The target is a bacterial peptidase C39 domain-containing protein.

Target sequence: MTLHRIVGRARKCGPSAMAAVTGRPTHDCAALLREVTGFSQIHGVHQDDLVDAMALAGWRCARIVHPRHARPTLAAWLRVHDTFAHPFVLVVRNHYVAVGDGQIADSGWLFDRRPTPVATAPHRRIRVRETIACRRARAP

Starting minibinder sequence: MYIFGLGNVDLEYDKEKGILKITLLDKDGKVEDILYAPMPVDKKEKTTVKIIVNWPDDEDKQKVVEVTLKKR

Co-folded model of the target and the binder:
């Protein structure tokens, strides 16, 4: 699954990661997060809230929580990354990063809002705290 | 490759590639979905991961699976 270009006026990392995966603009993703949390402002998106918001967007997620002493570096994670039928949201320190089909994107903090090849990705020594595998849910 | 079966989730870990295959089964035991996750294991004896999945046919239950993976 190819990542989407991240577009929209909301620039926070949670809505941006959702936008890259779902193809929805960031303001729609932010609205889904506000619906899940019940807050009018998005401040620190918890992974459970992200997964719930992704479900409202029609996406199934599985969170793989890496133990503190065995968190892979982004470089190690990307080295074993292959072309899969679905994208990912990676949880790093205080941030979300989308990866799919050999491309990487985020809110523009560590990477670009436009998907770029993982082969050229910077910040390769950051630790992946969680891998969130995302797949579009089958139609009911 | 290691295979772990846990109720409605079948887990297969390819230690050579460092890839976890997550097979989600419905209540009838049929494949509902397949998810993959890069999970490189740099060190050494055992790695325990926590996998959190919401099943489509049981939306009120979040399944939490802890799995110990052994280094080859």
């Amino acid at each position: 699954m190819t990542l989407h270009r991240i577009v929209g006026r909301a620039r926070k990392c949670g809505p941006s990661a959702m936008a890259a995966v779902t193809g929805r603009p960031t303001h729609d993703c932010a609205a889904l997060l506000r619906e899940v949390t019940g807050f009018s402002q998005i401040h620190g998106v918890h992974q459970d809230d992200l997964v719930d918001a992704m479900a409202l967007a029609g996406w199934r997620c599985a969170r793989i929580v890496h133990p503190r002493h065995a968190r892979p570096t982004l470089a190690a994670w990307l080295r074993v990354h292959d072309t899969f039928a679905h994208p990912f949201v990676l949880v790093v320190r205080n941030h979300y990063v989308a990866v799919g089909d050999g491309q990487i994107a985020d809110s523009g903090w560590l990477f670009d809002r436009r998907p770029t090849p993982v082969a050229t990705a910077p910040h390769r020594r950051i630790r992946v705290r969680e891998t969130i595998a995302c797949r579009r849910a089958r139609a009911p | 490759m290691y295979i772990f079966g846990l109720g409605n989730v079948d887990l297969e870990y390819d230690k050579e590639k460092g890839i976890l295959k997550i097979t989600l089964l419905d209540k009838d035991g049929k494949v509902e979905d397949i998810l993959y996750a890069p999970m490189p294991v740099d060190k050494k004896e055992k790695t325990t991961v926590k996998i959190i999945v919401n099943w489509p046919d049981d939306e009120d239950k979040q399944k939490v699976v802890e799995v110990t993976l052994k280094k080859r």

All structures and binding outcomes here are computer predictions, not measurements.

Q: Binder Leu24, in strand 2, rests against target Arg60. Does Leu24Ser give the target a stronger predicted partner than the starting design?

A: No, an equivalent one, so the starting sequence remains the working design. Serine only grazes Arg60, but binder Trp55 now meets that arginine and may make up the difference.

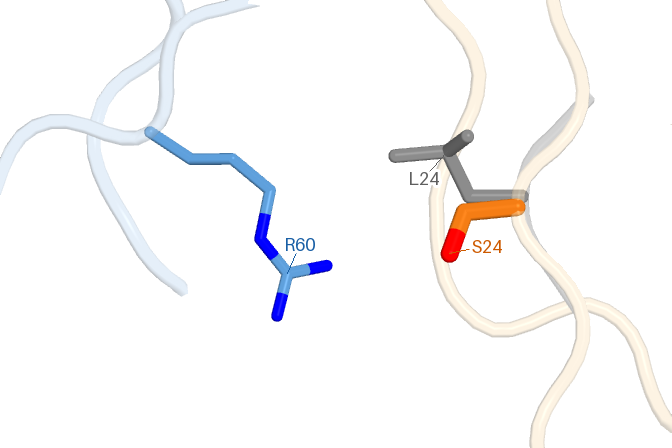
Leu24Ser beside target Arg60, with the old side chain in gray, the new one in orange and the target in blue. The close-ups each come from a single predicted structure, whose polar contacts are dashed; the discussion ignores those that don't recur across predictions.

Q: Binder Ile22, also in strand 2, lies against target Ile64. Is Ile22Glu positive, negative or null for predicted affinity?

A: Strongly negative, most likely, and it is dropped. No reliable bound structure emerges. Putting a charge where two nonpolar side chains met probably costs both the hydrophobic contact and some of the glutamate's hydration.

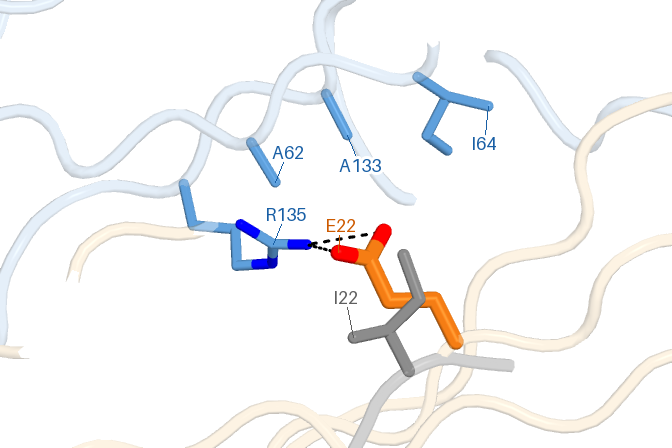
Ile22Glu with target Ala62, Ile64, Ala133 and Arg135.

Q: Binder Thr48, in strand 4, just reaches target Pro67. Does Thr48Trp leave predicted binding intact?

A: Yes, essentially untouched, and threonine stays. Tryptophan settles against Pro67, and binder Met39 meets target His66. However, binder Thr47 leaves Pro67 and binder Glu32 loses a backbone hydrogen bond to target Arg138, so gains and losses may cancel.

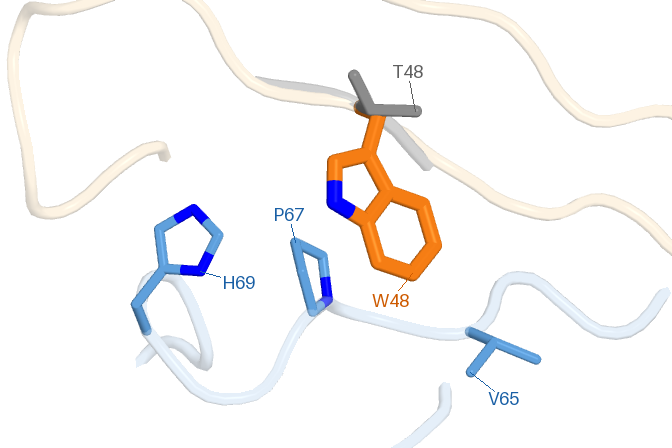
Thr48Trp with target Val65, Pro67 and His69.

Q: Binder Pro56 sits in a loop against target Arg60. Following Pro56Asp, how does the binder compare with the working design?

A: It is predicted to bind comparably, and proline stays. Although aspartate can pair with arginine, it finds no lasting target contact here. The proline's contact seems dispensable in this design.

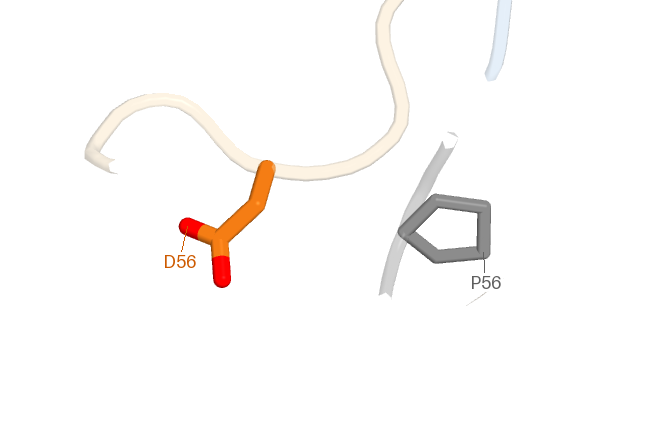
Pro56Asp, with the old binder overlaid on the new pose.

Q: Binder Lys50, in strand 4, touches target Val65 and hydrogen-bonds with it backbone to backbone. Any predicted binding penalty from Lys50Glu?

A: None, and no bonus either, so it is not kept. Glutamate preserves both interactions. Reversing the charge probably matters little because strand pairing uses main-chain atoms.

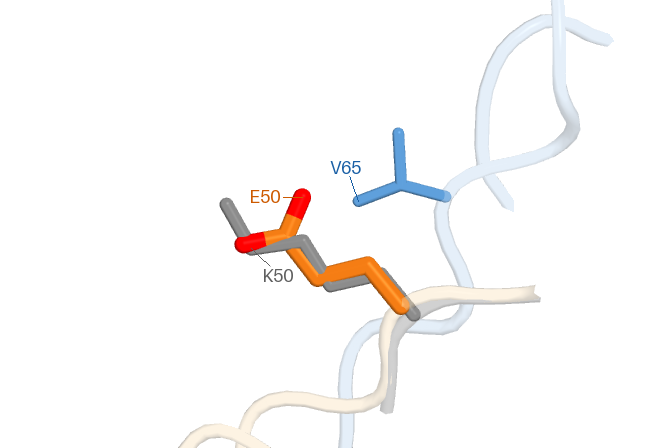
Lys50Glu beside target Val65.

Q: At that same binder position, paired with target Val65, does Lys50Met make a stronger predicted partner than the working design?

A: No, an equivalent one, and lysine stays. Both Val65 interactions persist, though binder Glu32 loses its backbone bond to target Arg138. Positive, negative and neutral side chains all serve here, again pointing to the backbone.

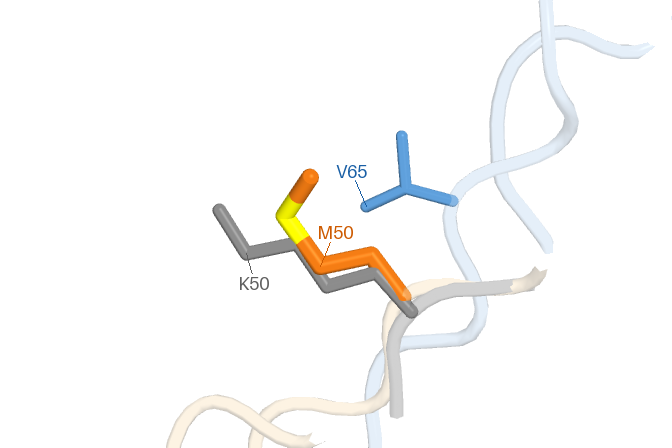
Lys50Met beside target Val65.

Q: Binder Tyr36, in strand 3, leans on target Phe84 and makes a backbone hydrogen bond to target His86. How does Tyr36Leu rate for predicted affinity: positive, negative or null?

A: Most likely negative, by a wide margin, so tyrosine stays. The binder can no longer be placed with confidence. Leucine is hydrophobic too, which suggests that this spot depends on the shape or reach of the aromatic ring.

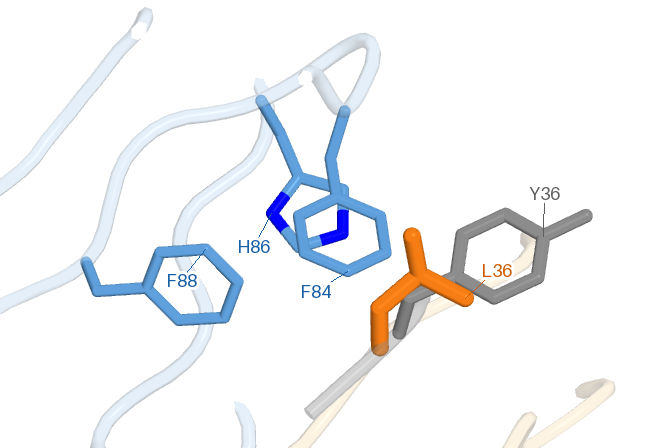
Tyr36Leu overlaid on the earlier pose, with target Phe84, His86 and Phe88.

Q: Binder Pro38, in strand 3, nestles among target Trp77, Val80, His81, Phe84 and Phe88, with a backbone hydrogen bond to Trp77. Binder Ile51, in strand 4, skims target Arg63 and Ile64. Does Pro38Phe + Ile51Trp leave predicted binding intact?

A: No, it severely impairs modelled binding, and both are discarded. The complex is too uncertain to read contacts from. Phenylalanine may overfill the proline's pocket, but this design cannot separate the two substitutions.

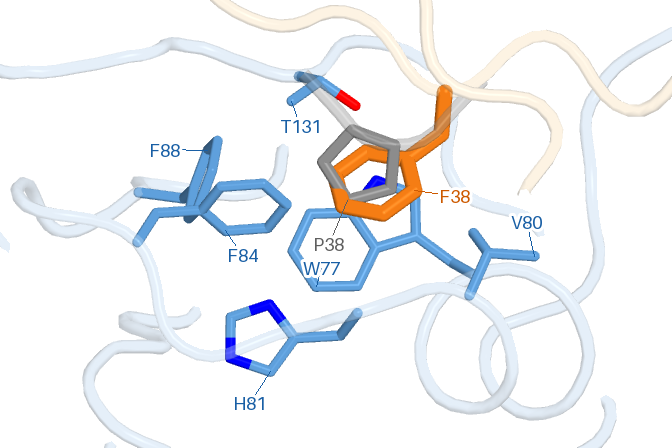
Pro38Phe overlaid on the earlier pose, with target Trp77, Val80, His81, Phe84 and Phe88.

Q: Binder Glu59, in a loop, has no stable target contact, and binder Gln62, in strand 5, brushes target Asp48. After Glu59Pro + Gln62Lys, how does binding compare?

A: The binder is predicted to bind better, and both substitutions enter the working design. Pro59 stays off the target, while Lys62 lightly touches target Asp52. Binder Pro56 gains target Ala55, and binder Glu32 loses its backbone bond to target Arg138. Lysine may suit the acidic patch and proline may stiffen the loop, but neither can be credited alone.

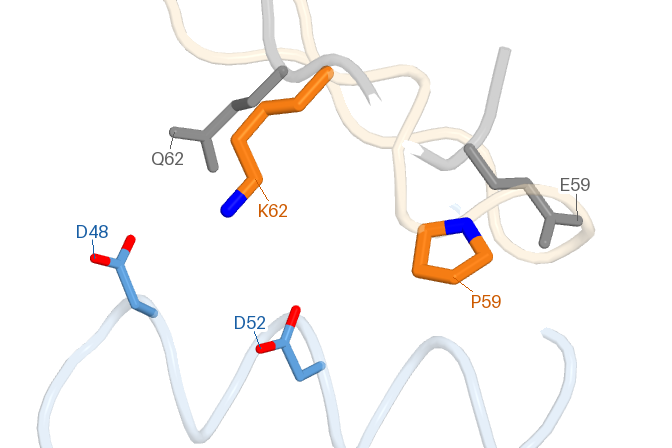
Glu59Pro + Gln62Lys with target Asp48 and Asp52.

Q: Binder Ala37, in strand 3, sits against target Ile64. Is a binding penalty expected from Ala37Met?

A: Yes, a penalty is predicted, so alanine stays. Methionine reaches target Ala62, Arg63, Ile64, Thr131 and Ala133, and binder Met39 and Ile51 also meet Ile64. More contact need not mean a better fit: the long side chain probably crowds a space suited to a methyl group.

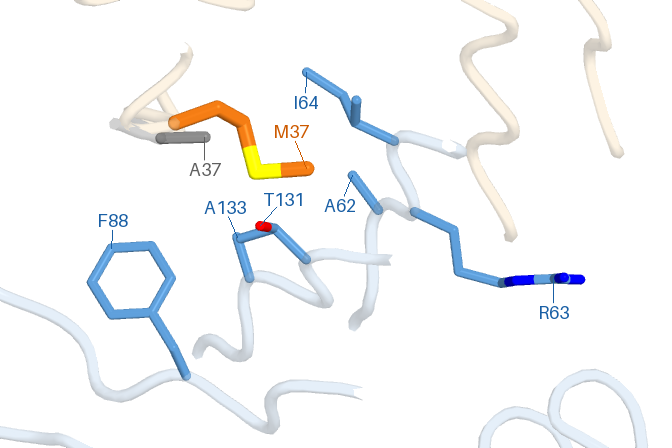
Ala37Met with target Ala62, Arg63, Ile64, Phe88, Thr131 and Ala133.

Q: Binder Val53, in strand 4, grazes target Cys61 and Ala62, as binder Lys62 does target Asp52. Does Val53Lys + Lys62Asn give the target a stronger predicted partner?

A: No, a weaker one, and neither is kept. Lys53 makes the same faint contacts, Asn62 has no steady partner, and binder Leu24 leaves target Arg60. Losing the charge near Asp52 could be responsible, as could losing a valine well suited to a strand.

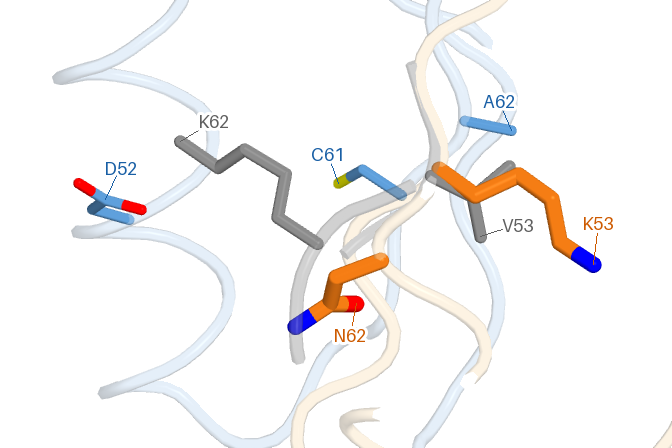
Val53Lys + Lys62Asn with target Asp52, Cys61 and Ala62.

Q: In the working design, binder Leu24 still rests on target Arg60. Is Leu24Val positive, negative or null for computed affinity?

A: Positive, most likely, and it is carried forward. Valine keeps the Arg60 contact. Binder Met39 meets target Ile64, and binder Asn54 hydrogen-bonds to target Arg60 and Cys61, while binder Leu35 leaves target His86. Unlike leucine or serine, valine is beta-branched, which may steady the strand and help the sheet settle.

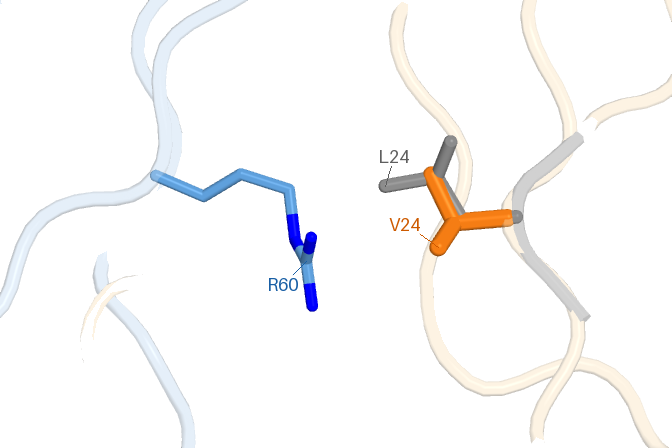
Leu24Val beside target Arg60.

Q: Binder Asp57 lies in a loop with no persistent target contact. Does predicted binding survive Asp57Asn?

A: Yes, essentially unchanged, and aspartate stays. Asparagine just reaches target Pro140, and binder Ile51 replaces binder Met39 against target Ile64. This peripheral charge appears to matter little.

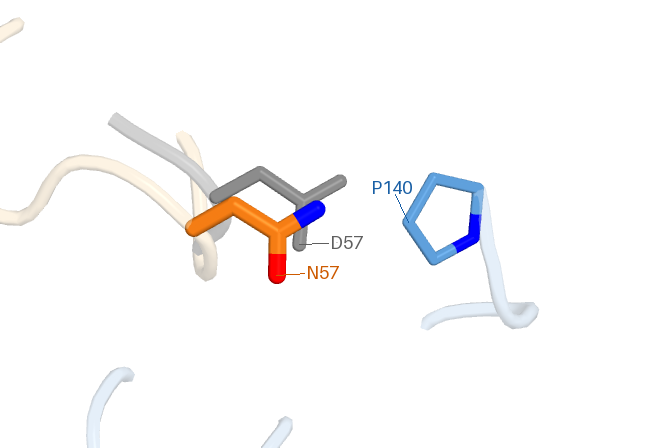
Asp57Asn beside target Pro140.

Q: Binder Lys30 is another loop residue without a steady target partner. Following Lys30Asn, how does the binder compare with the working design?

A: It is expected to bind comparably, so lysine stays. Asparagine does not engage the target either, which probably explains the result.

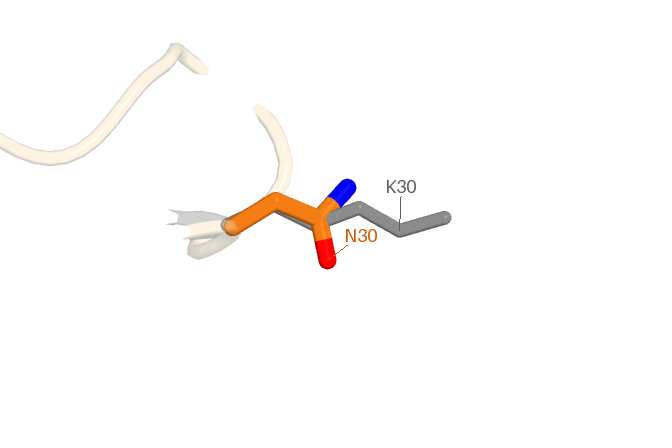
Lys30Asn, with no target residue near enough to show.

Q: Binder Glu32, in strand 3, now forms a salt bridge with target Arg60. Binder Val49, in strand 4, skims target Ile64, Val65 and Pro67. Any predicted binding penalty from Glu32Gln + Val49Asp?

A: Yes, a large one, and both are dropped. Gln32 hardly reaches Arg60, and Asp49 holds no target contact. Packing shifts elsewhere too: binder Met39 moves from target Ile64 to His66, and binder Pro40 and Thr47 lose target Val80 and Pro67, respectively. The cause may be the broken salt bridge, a charge beside a nonpolar patch, or both.

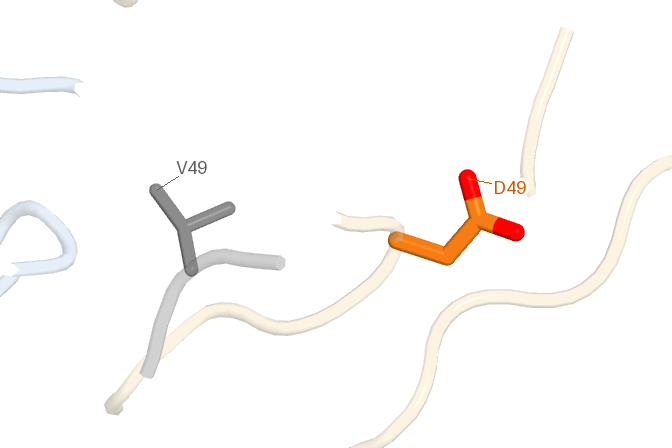
Val49Asp, with the old binder overlaid on the new pose.

Q: Binder Asn54, in strand 4, touches target Val51 and hydrogen-bonds to target Arg60 and the backbone of target Cys61. Does Asn54Thr make a stronger predicted partner?

A: Yes, a stronger one, and it joins the working design. Threonine keeps all these interactions, and binder Pro56 gains target Gly58. Threonine favors strands more than asparagine does, so it may hold the same bonds on a steadier backbone.

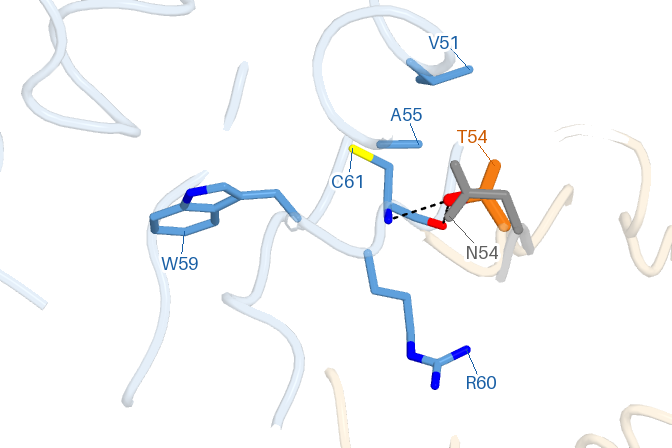
Asn54Thr with target Val51, Ala55, Trp59, Arg60 and Cys61.

Q: Binder Met39, in a loop, now only brushes target Ile64 and His66. Does Met39Phe rate as positive, negative or null for predicted affinity?

A: Null, most likely, and methionine stays. The ring lies against both residues, and binder Leu20 also reaches Ile64. The contacts do not explain why this brings no gain.

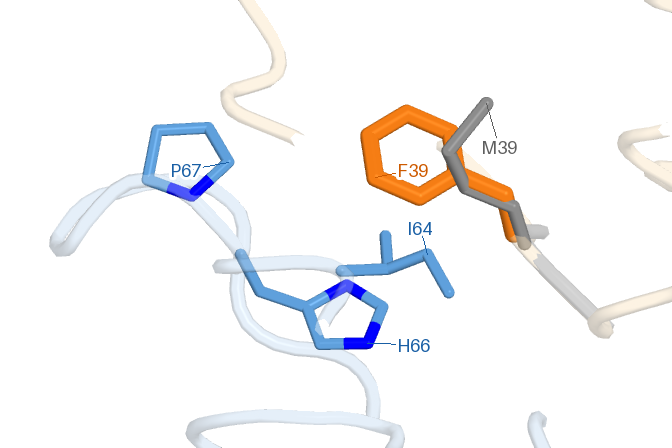
Met39Phe with target Ile64, His66 and Pro67.

Q: Binder Pro38 is cradled by target Trp77, Val80, Phe84 and Phe88. Does Pro38Ile leave modelled binding intact?

A: No, it is predicted to impair binding greatly, so proline stays. Isoleucine touches target Trp77, Val80 and His81 but misses both phenylalanines, and binder Pro40 loses target Ala76. Proline's compact ring and restricted backbone seem to matter more than hydrophobicity alone.

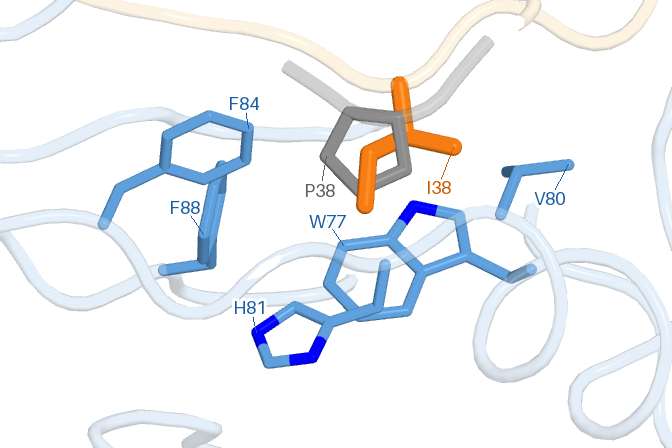
Pro38Ile with target Trp77, Val80, His81, Phe84 and Phe88.

Q: Binder Thr47, in strand 4, rests on target Pro67. With Thr47Ala, how does binding compare with the working design's?

A: It is predicted to be comparable, and threonine stays. Alanine only grazes target Pro67, His69 and Ala70, suggesting that close packing at this edge contributes little.

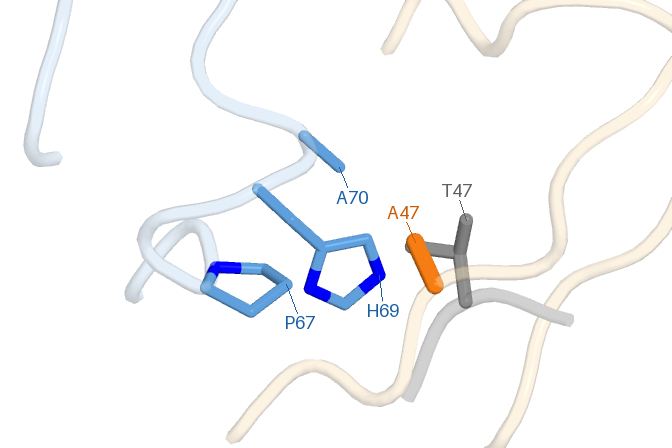
Thr47Ala with target Pro67, His69 and Ala70.

The best design overall carries Leu24Val + Asn54Thr + Glu59Pro + Gln62Lys. It is predicted to bind far better than the starting design, with a confidently modelled interface.

Final sequence: MYIFGLGNVDLEYDKEKGILKITVLDKDGKVEDILYAPMPVDKKEKTTVKIIVTWPDDPDKKKVVEVTLKKR

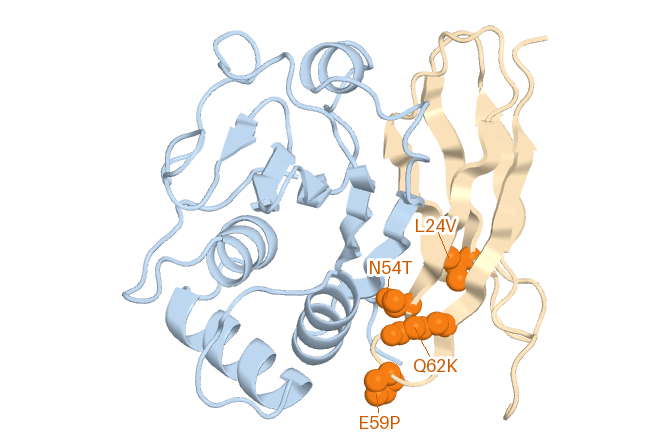
The final complex, with the target in pale blue, the binder in pale orange and the side chains that differ from the start as orange spheres.

The predictions favor a closely fitted nonpolar core on binder strands 2 and 3. That means hydrophobic Ile22 and small Ala37 against target Ile64, aromatic Tyr36 against target Phe84, and Pro38 in the pocket lined by target Trp77, Val80, Phe84 and Phe88.

Alongside this core, binder positions 50, 52 and 54 pair backbone to backbone with target Val65, Arg63 and Cys61. Position 50 accepts varied side chains, while compact, beta-branched ones are favored at 54 (threonine) and, next to target Arg60, at 24 (valine). Complementary charges complete the final model: binder Glu32 pairs with target Arg60, binder Asp33 with target Arg60 and Arg135, and binder Lys62 with target Asp52, though the gain from Lys62 is seen only together with Pro59.

In the binder, the predictions argue against an acidic residue at 22, a leucine in place of the ring at 36, extra bulk at 37 and replacing Pro38. Less certainly, since these substitutions come in pairs, they discourage removing the charges at 32 and 62, adding charges at 49 and 53, or placing tryptophan at 51. The substitutions tried at 30, 39, 47, 48, 56 and 57 make little predicted difference, even where they add contact.